Q: The target is TsaE, a tRNA threonylcarbamoyladenosine biosynthesis protein from an Elusimicrobiota bacterium: MKYIATSVEETYKIASEIVKKYVKKYNIVFFLLYGNLGSGKTEFVKGVAEGLGFNKKQIKSPTFVYVTEVFNKKYKLFHIDFYRIEKKFVSDIVHDLLENIDLERKKMVFCFEWADKISYKTKLLLANITHAVIAEIKFKMVSSTERKIVVYEK

The starting binder is a nanobody: QVQLVESGGGLVQAGGSLRLSCAASGYTVNLVSMGWFRQAPGKEREGVAAMYRFISIPLYADSVKGRFTISRDKGKNTVYLQMDSLKPEDTATYYCAAQTVSEGSGPFDHWGQGTQVTVSS

The predicted pose of the binder on its target:
């Protein structure tokens, strides 16, 4: 599915609609976000948060952490940013996150920024989780105001 | 309410080592991350090392990689900072910090009072 966003507000709306659709069908949603700096990945996460009933201001670019989480009565949202993480550690980080999924009774949404650092073997692990879906989302900056967003459901 | 208490600071010669400890007490069931920050006189506070509660891979500032090691006691809400090969540039007040419930306060919303580390030439 292809989208053109001409403002950050359009990115928020697109992300909100996408996440609302997935959480109706699945208990666990993995958003794998691909794109360069300024391509709209963090704004997409803010739109996901808004679609789940969170305040967008609760989503900030990490200053010194690579995992943040927010939760409400229905949902838990994880925001993971691998920008400062060496690729060799990414598999262990994902495995550690997954070991604790069953501790939560809420539907869970994971947003991975810089998902190109996630190995194919690790993506297969995510794909085999019962009641989960993977959406790979590619961002391209077309202009100062325009972003292309392509969603691949796996 | 979470309370954070640092210990282990002091005066040490360059090339020496110190181990800082931070014990979290009070309402600790909601701790998400724990970490260390430092502030030298006239400088902004900076992150040193942090761990997410379920993830064994910590994050380090570039300036301390290979010299400092953060660790966590699995059975306790205690985080440690092992500081090796200390340099005069490491002189600062070191703060323990924790992320608790995410209600819009940001990733680190609880802070200890700090412990002084002074590295002499």
């Amino acid at each position: 599915m292809k989208y053109i966003a001409t403002s950050v507000e359009e990115t928020y709306k697109i992300a909100s609609e996408i996440v609302k659709k997935y959480v109706k069908k699945y208990n666990i949603v993995f958003f794998l976000l691909y794109g360069n700096l300024g391509s709209g990945k963090t704004e997409f996460v803010k739109g996901v948060a808004e679609g789940l009933g969170f305040n967008k201001k609760q989503i900030k670019s990490p200053t010194f952490v690579y995992v943040t989480e927010v939760f409400n009565k229905k949902y838990k949202l994880f925001h993971i940013d691998f920008y400062r993480i060496e690729k060799k550690f990414v598999s262990d980080i994902v495995h550690d996150l997954l070991e604790n999924i069953d501790l939560e009774r809420k539907k869970m949404v994971f947003c991975f920024e810089w998902a190109d650092k996630i190995s194919y073997k690790t993506k297969l692990l995510l794909a085999n989780i019962t009641h989960a879906v993977i959406a790979e989302i590619k961002f391209k900056m077309v202009s100062s105001t325009e972003r292309k967003i392509v969603v691949y459901e796996k | 309410q979470v309370q954070l208490v640092e210990s282990g600071g002091g005066l040490v010669q360059a090339g020496g080592s110190l181990r800082l400890s931070c014990a979290a007490s009070g309402y600790t069931v909601n701790l998400v991350s724990m970490g260390w920050f430092r502030q030298a006189p006239g400088k902004e506070r900076e992150g040193v090392a942090a761990m997410y509660r379920f993830i064994s891979i910590p994050l380090y500032a570039d300036s301390v990689k290979g010299r400092f090691t953060i660790s966590r006691d699995k059975g306790k809400n205690t985080v440690y900072l092992q500081m090796d090969s200390l340099k005069p540039e490491d002189t600062a007040t070191y703060y323990c910090a924790a992320q608790t419930v995410s209600e819009g306060s940001g990733p680190f919303d609880h802070w200890g009072q700090g412990t002084q580390v002074t590295v002499s030439s």

Where do they meet?

A: The site combines a hydrophobic stretch of the target, Phe64 to Val67, nearby Glu69 and Phe71, and a helical surface bearing Phe89, Ile93, Asp96 and Leu97. The binder's CDR2 supplies most of the starting contacts. All structures and binding effects here are computational predictions, not experimental measurements. Numbering is sequential along each chain, with no antibody scheme.

Q: What does G106P do in CDR3?

A: Predicted affinity stays about level. Glycine has no stable target contact, and proline only grazes target Lys60. The starting design remains the parent.

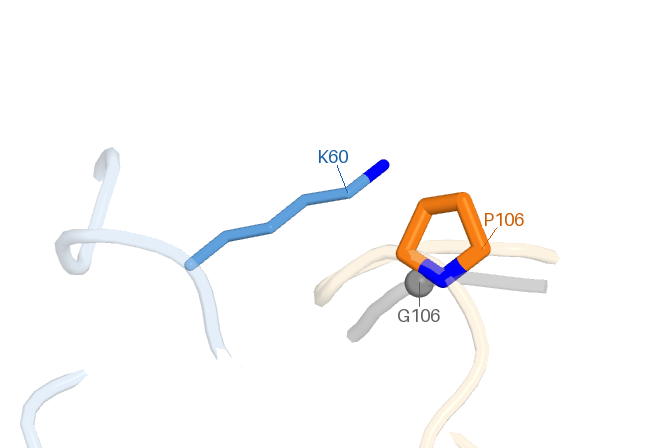
G106P beside target Lys60, with the old side chain gray, the new one orange and target residues blue. The close-ups each come from a single predicted structure, whose polar contacts are dashed; the text counts only contacts that most of the models share.

Q: What about Y52G in CDR2?

A: This variant is predicted to bind worse. Binder Tyr52 rests against target Val67 and hydrogen-bonds to Glu69. Glycine has no side chain to do either, though no reliable pose emerges to confirm the cause.

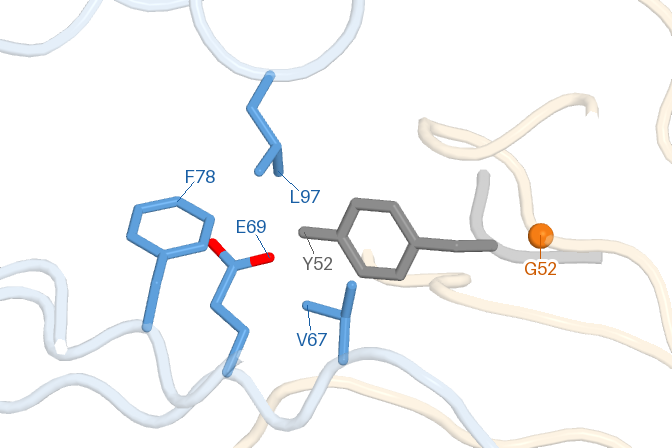
Y52G with target Val67, Glu69, Phe78 and Leu97.

Q: And Y52A?

A: The modelled interaction is about as strong as the parent's, so tyrosine stays. Alanine just brushes target Val67, while binder Leu59 gains contact with target Arg84. The ring and its hydrogen bond thus seem dispensable in this parent, and glycine's problem may be backbone flexibility.

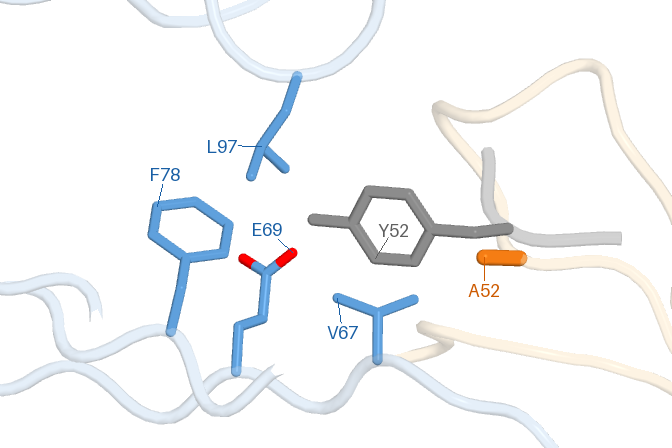
Y52A with target Val67, Glu69, Phe78 and Leu97.

Q: How does S56D fare in the same loop?

A: Predicted binding hardly changes, and the mutation is not kept. Binder Ser56 hydrogen-bonds to target Asp96 through both backbone and side chain. Aspartate loses these bonds, and binder Ile55 also loses touch with Asp96. A new contact between binder Leu59 and target Arg84 may compensate.

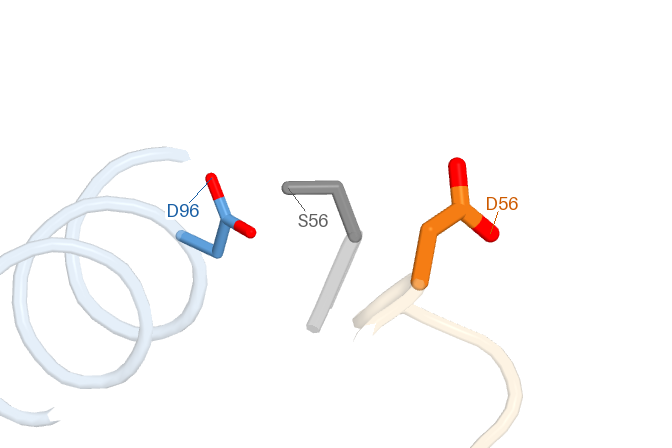
S56D with target Asp96.

Q: What if I55N makes its neighbour polar?

A: Predicted affinity holds steady, and the parent stands. Isoleucine lies against target Tyr66, Ile93, Asp96 and Leu97, whereas asparagine hydrogen-bonds to Tyr66. Binder Phe54 loses contact with target Asn100, and binder Ser56 loses its backbone bond. Binder Tyr52, however, now meets target Tyr66 and Leu97, perhaps replacing some hydrophobic packing.

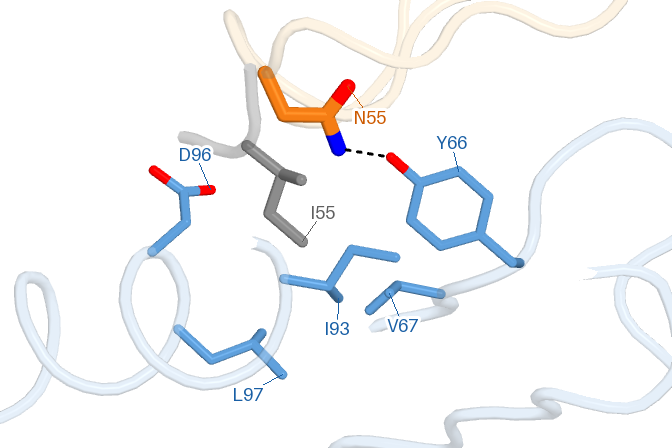
I55N with target Tyr66, Val67, Ile93, Asp96 and Leu97.

Q: What does a negative charge do, in Y52D?

A: Predicted affinity falls. Aspartate is poorly suited to replace the ring against target Val67, and it could repel Glu69. That is an inference, since the variant's placement is uncertain.

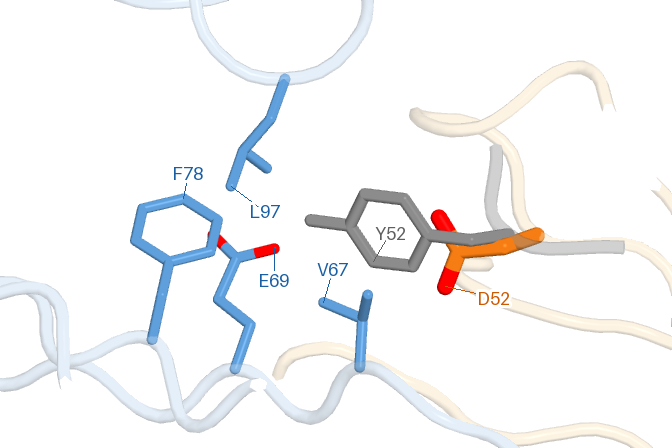
Y52D with target Val67, Glu69, Phe78 and Leu97.

Q: And a positive charge in CDR1, with V32R?

A: The modelled interaction gets stronger, and this variant becomes the parent. Valine simply lies against target Glu69, while arginine keeps that contact and adds a salt bridge. Binder Arg53 gives up its own bridge to Glu69 and no longer sits close to the positive target Lys76, so the benefit may be charge pairing with less repulsion. Binder Ile55 also picks up target Val67.

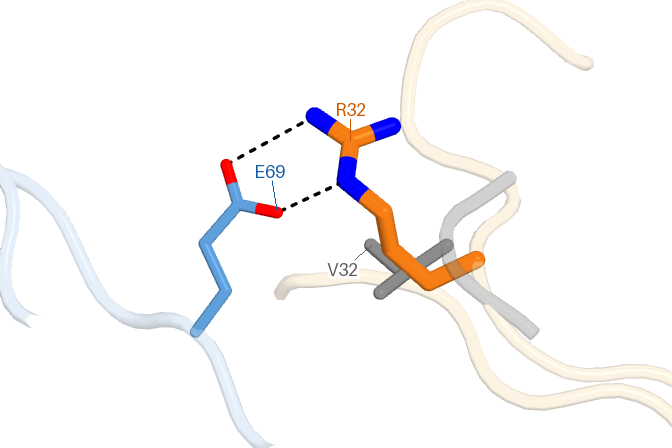
V32R with target Glu69.

Q: On that parent, what does F54V do in CDR2?

A: Predicted affinity falls sharply. In the starting design, binder Phe54 leans on target Asn100. The shorter, branched valine may not reach that helix, but there is no dependable pose to check.

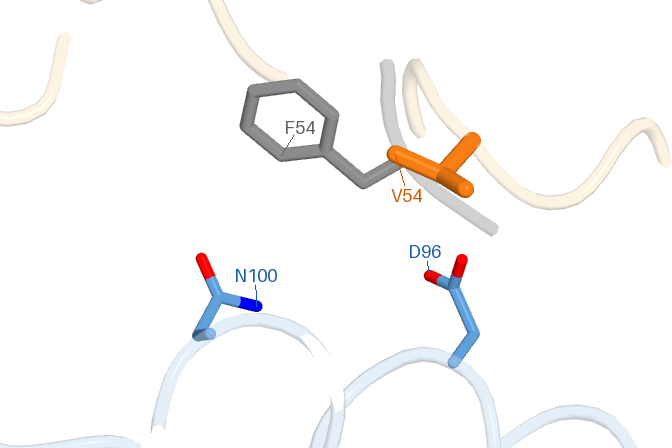
F54V with target Asp96 and Asn100.

Q: How about I57G, further along the loop?

A: It is predicted to bind far worse. Binder Ile57 makes a backbone hydrogen bond to target Tyr66 and nestles against Phe89, Asp92 and Ile93. The variant cannot be placed reliably, but glycine probably empties this largely hydrophobic patch and loosens the loop.

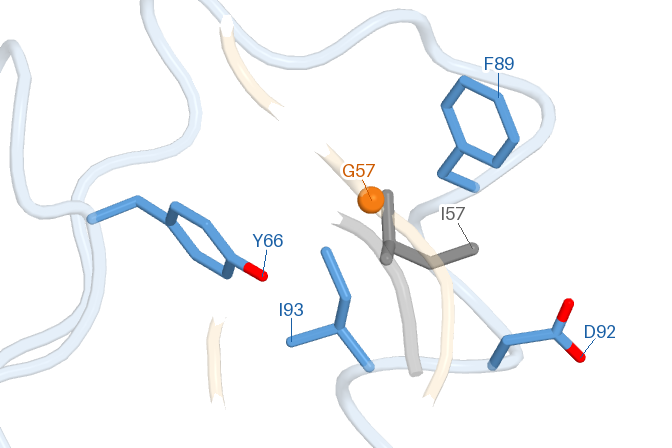
I57G with target Tyr66, Phe89, Asp92 and Ile93.

Q: What happens with S56V?

A: The modelled interaction gets weaker, and the pose is uncertain. Valine lacks the hydroxyl that bonds to target Asp96, yet aspartate loses that bond at no clear cost in the earlier parent. Valine's branched, nonpolar shape may therefore be the problem.

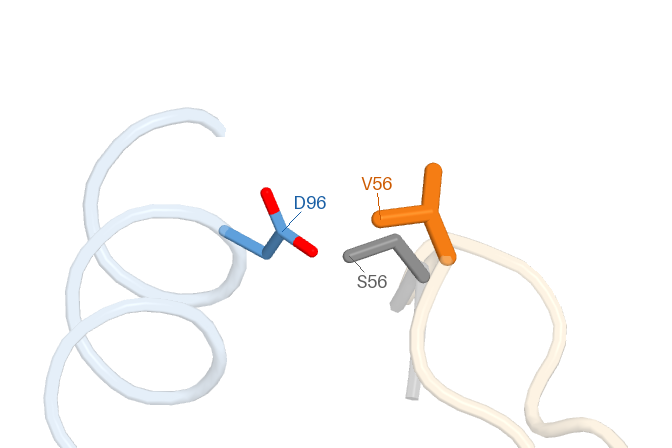
S56V with target Asp96.

Q: And Y52F, which removes the tyrosine's hydroxyl?

A: Predicted affinity falls steeply, with no trustworthy pose. Phenylalanine cannot hydrogen-bond to target Glu69, but neither can the tolerated alanine. A large ring without a polar tip may sit badly beside that charge, or the hydroxyl may matter more once the binder has Arg32.

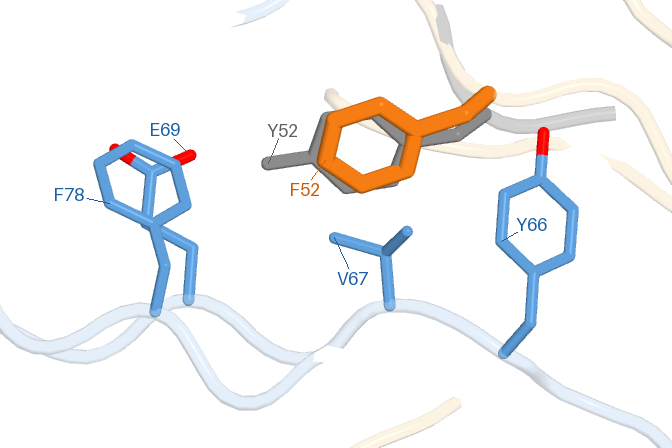
Y52F with target Tyr66, Val67, Glu69 and Phe78.

Q: What does a larger side chain do, in I57F?

A: This variant is predicted to bind worse, and its new contacts are unclear. Together with the glycine result, this suggests that the patch by target Phe89 and Ile93 suits isoleucine's size and shape.

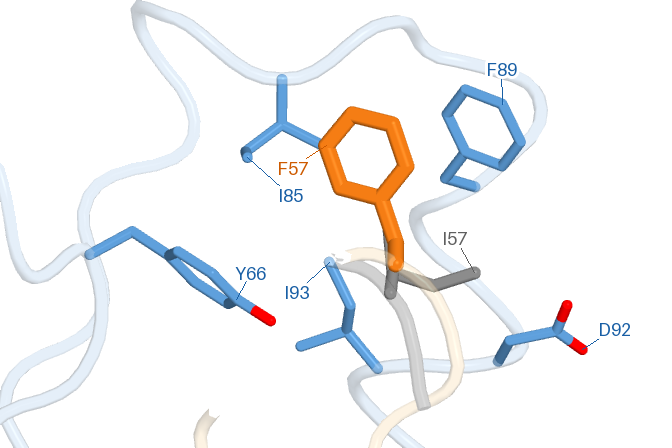
I57F with target Tyr66, Ile85, Phe89, Asp92 and Ile93.

Q: How does P107L fare in CDR3?

A: There is little change in predicted affinity, so proline stays. A glancing contact with target Val65 gives way to one with Lys60, and binder Leu59 settles against target Val65.

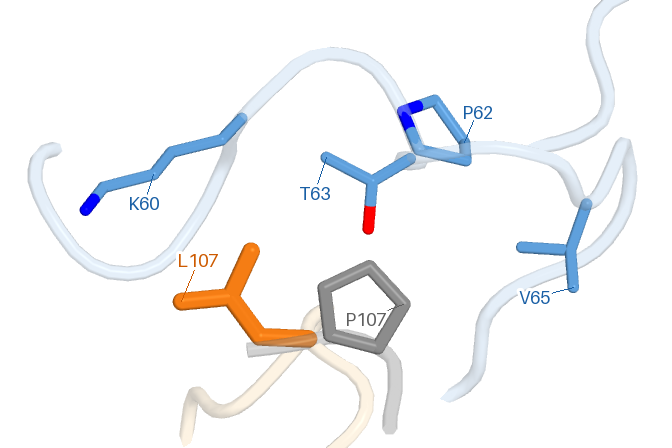
P107L with target Lys60, Pro62, Thr63 and Val65.

Q: What about S33Q in CDR1?

A: Predicted affinity rises, making V32R+S33Q the parent. Serine scarcely reaches target Val65. The longer glutamine lies against it and hydrogen-bonds to the backbone of target Val67, so reach and a polar tip plausibly explain the gain. Binder Leu59 also gains contact with target Val65, while binder Ile55 loses target Tyr66.

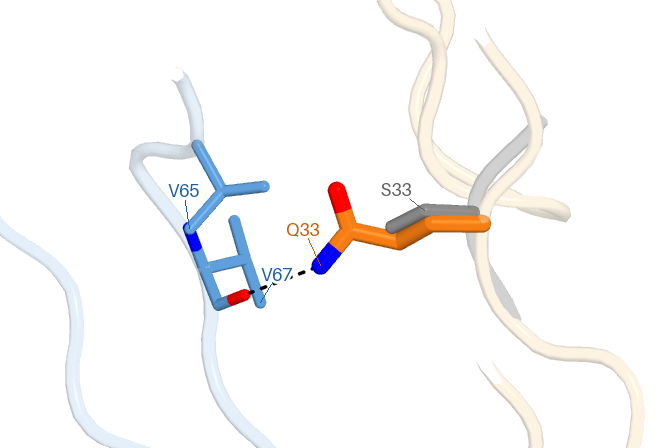
S33Q with target Val65 and Val67.

Q: Back in CDR2, what does I55L do?

A: The modelled interaction gets much weaker. In this parent, isoleucine fits against target Val67, Ile93, Asp96 and Leu97, while the leucine variant has no convincing pose. Since asparagine is tolerated in the starting design, hydrophobicity alone is no explanation. Leucine's shape may fit poorly in this parent.

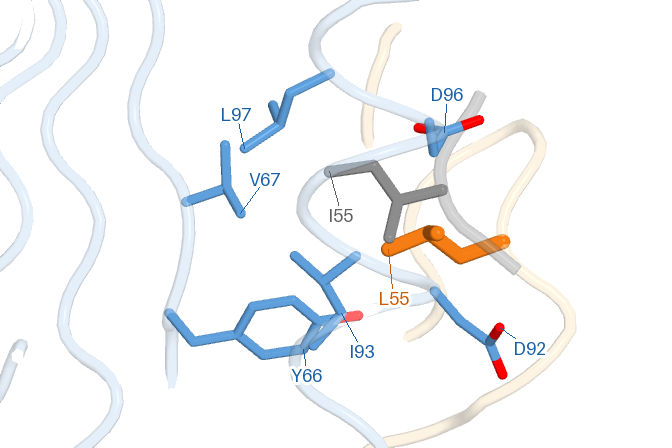
I55L with target Tyr66, Val67, Ile93, Asp96 and Leu97.

Q: And F54D beside it?

A: It is predicted to bind worse. Phenylalanine here only skims target Asp96 and Asn100, and aspartate makes no lasting contact. Binder Ile55 loses target Val67 and Leu97, and binder Ser56 loses its backbone bond to target Asp96, although binder Gln99 gains a hydrogen bond to the backbone of target Glu69. As valine also lowers predicted affinity, the ring may help seat the whole loop.

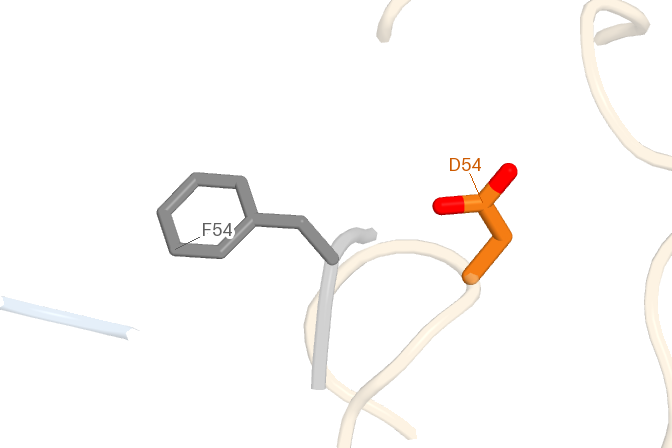
F54D, with the old binder laid onto the new pose and no target residue near enough to draw.

Q: What does Q99M do in CDR3?

A: Predicted affinity rises greatly, and the mutation is kept. Glutamine has no stable target contact in the parent, and methionine only brushes target Val67, which hardly explains so large a gain. Elsewhere, binder Phe54, Leu59 and Glu103 gain contact with target Leu97, Arg84 and Lys73, respectively. Binder Gln33 loses its bond to target Val67, and binder Phe108 leaves target Val65. A flexible nonpolar side chain may let the interface settle differently.

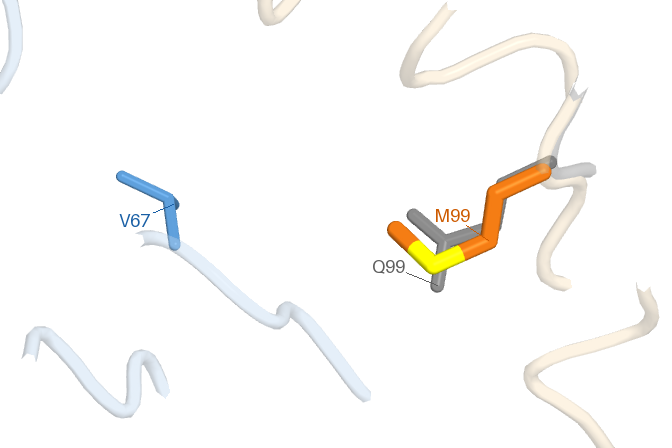
Q99M with target Val67.

Q: Which design comes out best overall?

A: V32R+S33Q+Q99M is predicted to bind far better than the start, with moderate confidence in its modelled interface. Its sequence is: QVQLVESGGGLVQAGGSLRLSCAASGYTVNLRQMGWFRQAPGKEREGVAAMYRFISIPLYADSVKGRFTISRDKGKNTVYLQMDSLKPEDTATYYCAAMTVSEGSGPFDHWGQGTQVTVSS

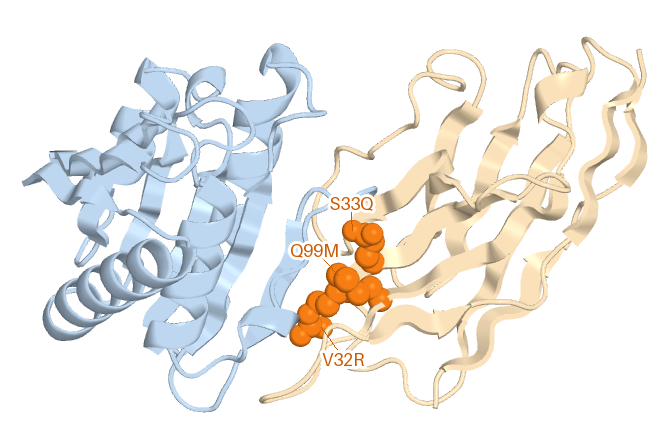
The whole final complex, with the target pale blue, the binder pale orange and the V32R+S33Q+Q99M side chains as orange spheres.

Q: What does this target want from a binder?

A: The predictions favor a closely fitted CDR2. Binder Phe54, Ile55 and Ile57 cover the helical surface around target Phe89, Ile93 and Leu97, while binder Leu59 covers target Phe64 to Tyr66. Binder Tyr52 and Ser56 offer hydroxyls to target Glu69 and Asp96, though neither bond appears essential in the starting design.

Around that core, they favor arginine at binder position 32 to pair with target Glu69, glutamine at 33 to reach target Val65, and methionine at 99 near target Val67. In the final model, framework residues also surround target Phe64, and CDR3 lies along target Phe71 to Lys73.

They disfavor glycine, aspartate or phenylalanine at binder position 52, valine or aspartate at 54, leucine at 55, valine at 56, and glycine or phenylalanine at 57. In CDR2, even a conservative mutation can carry a large predicted cost.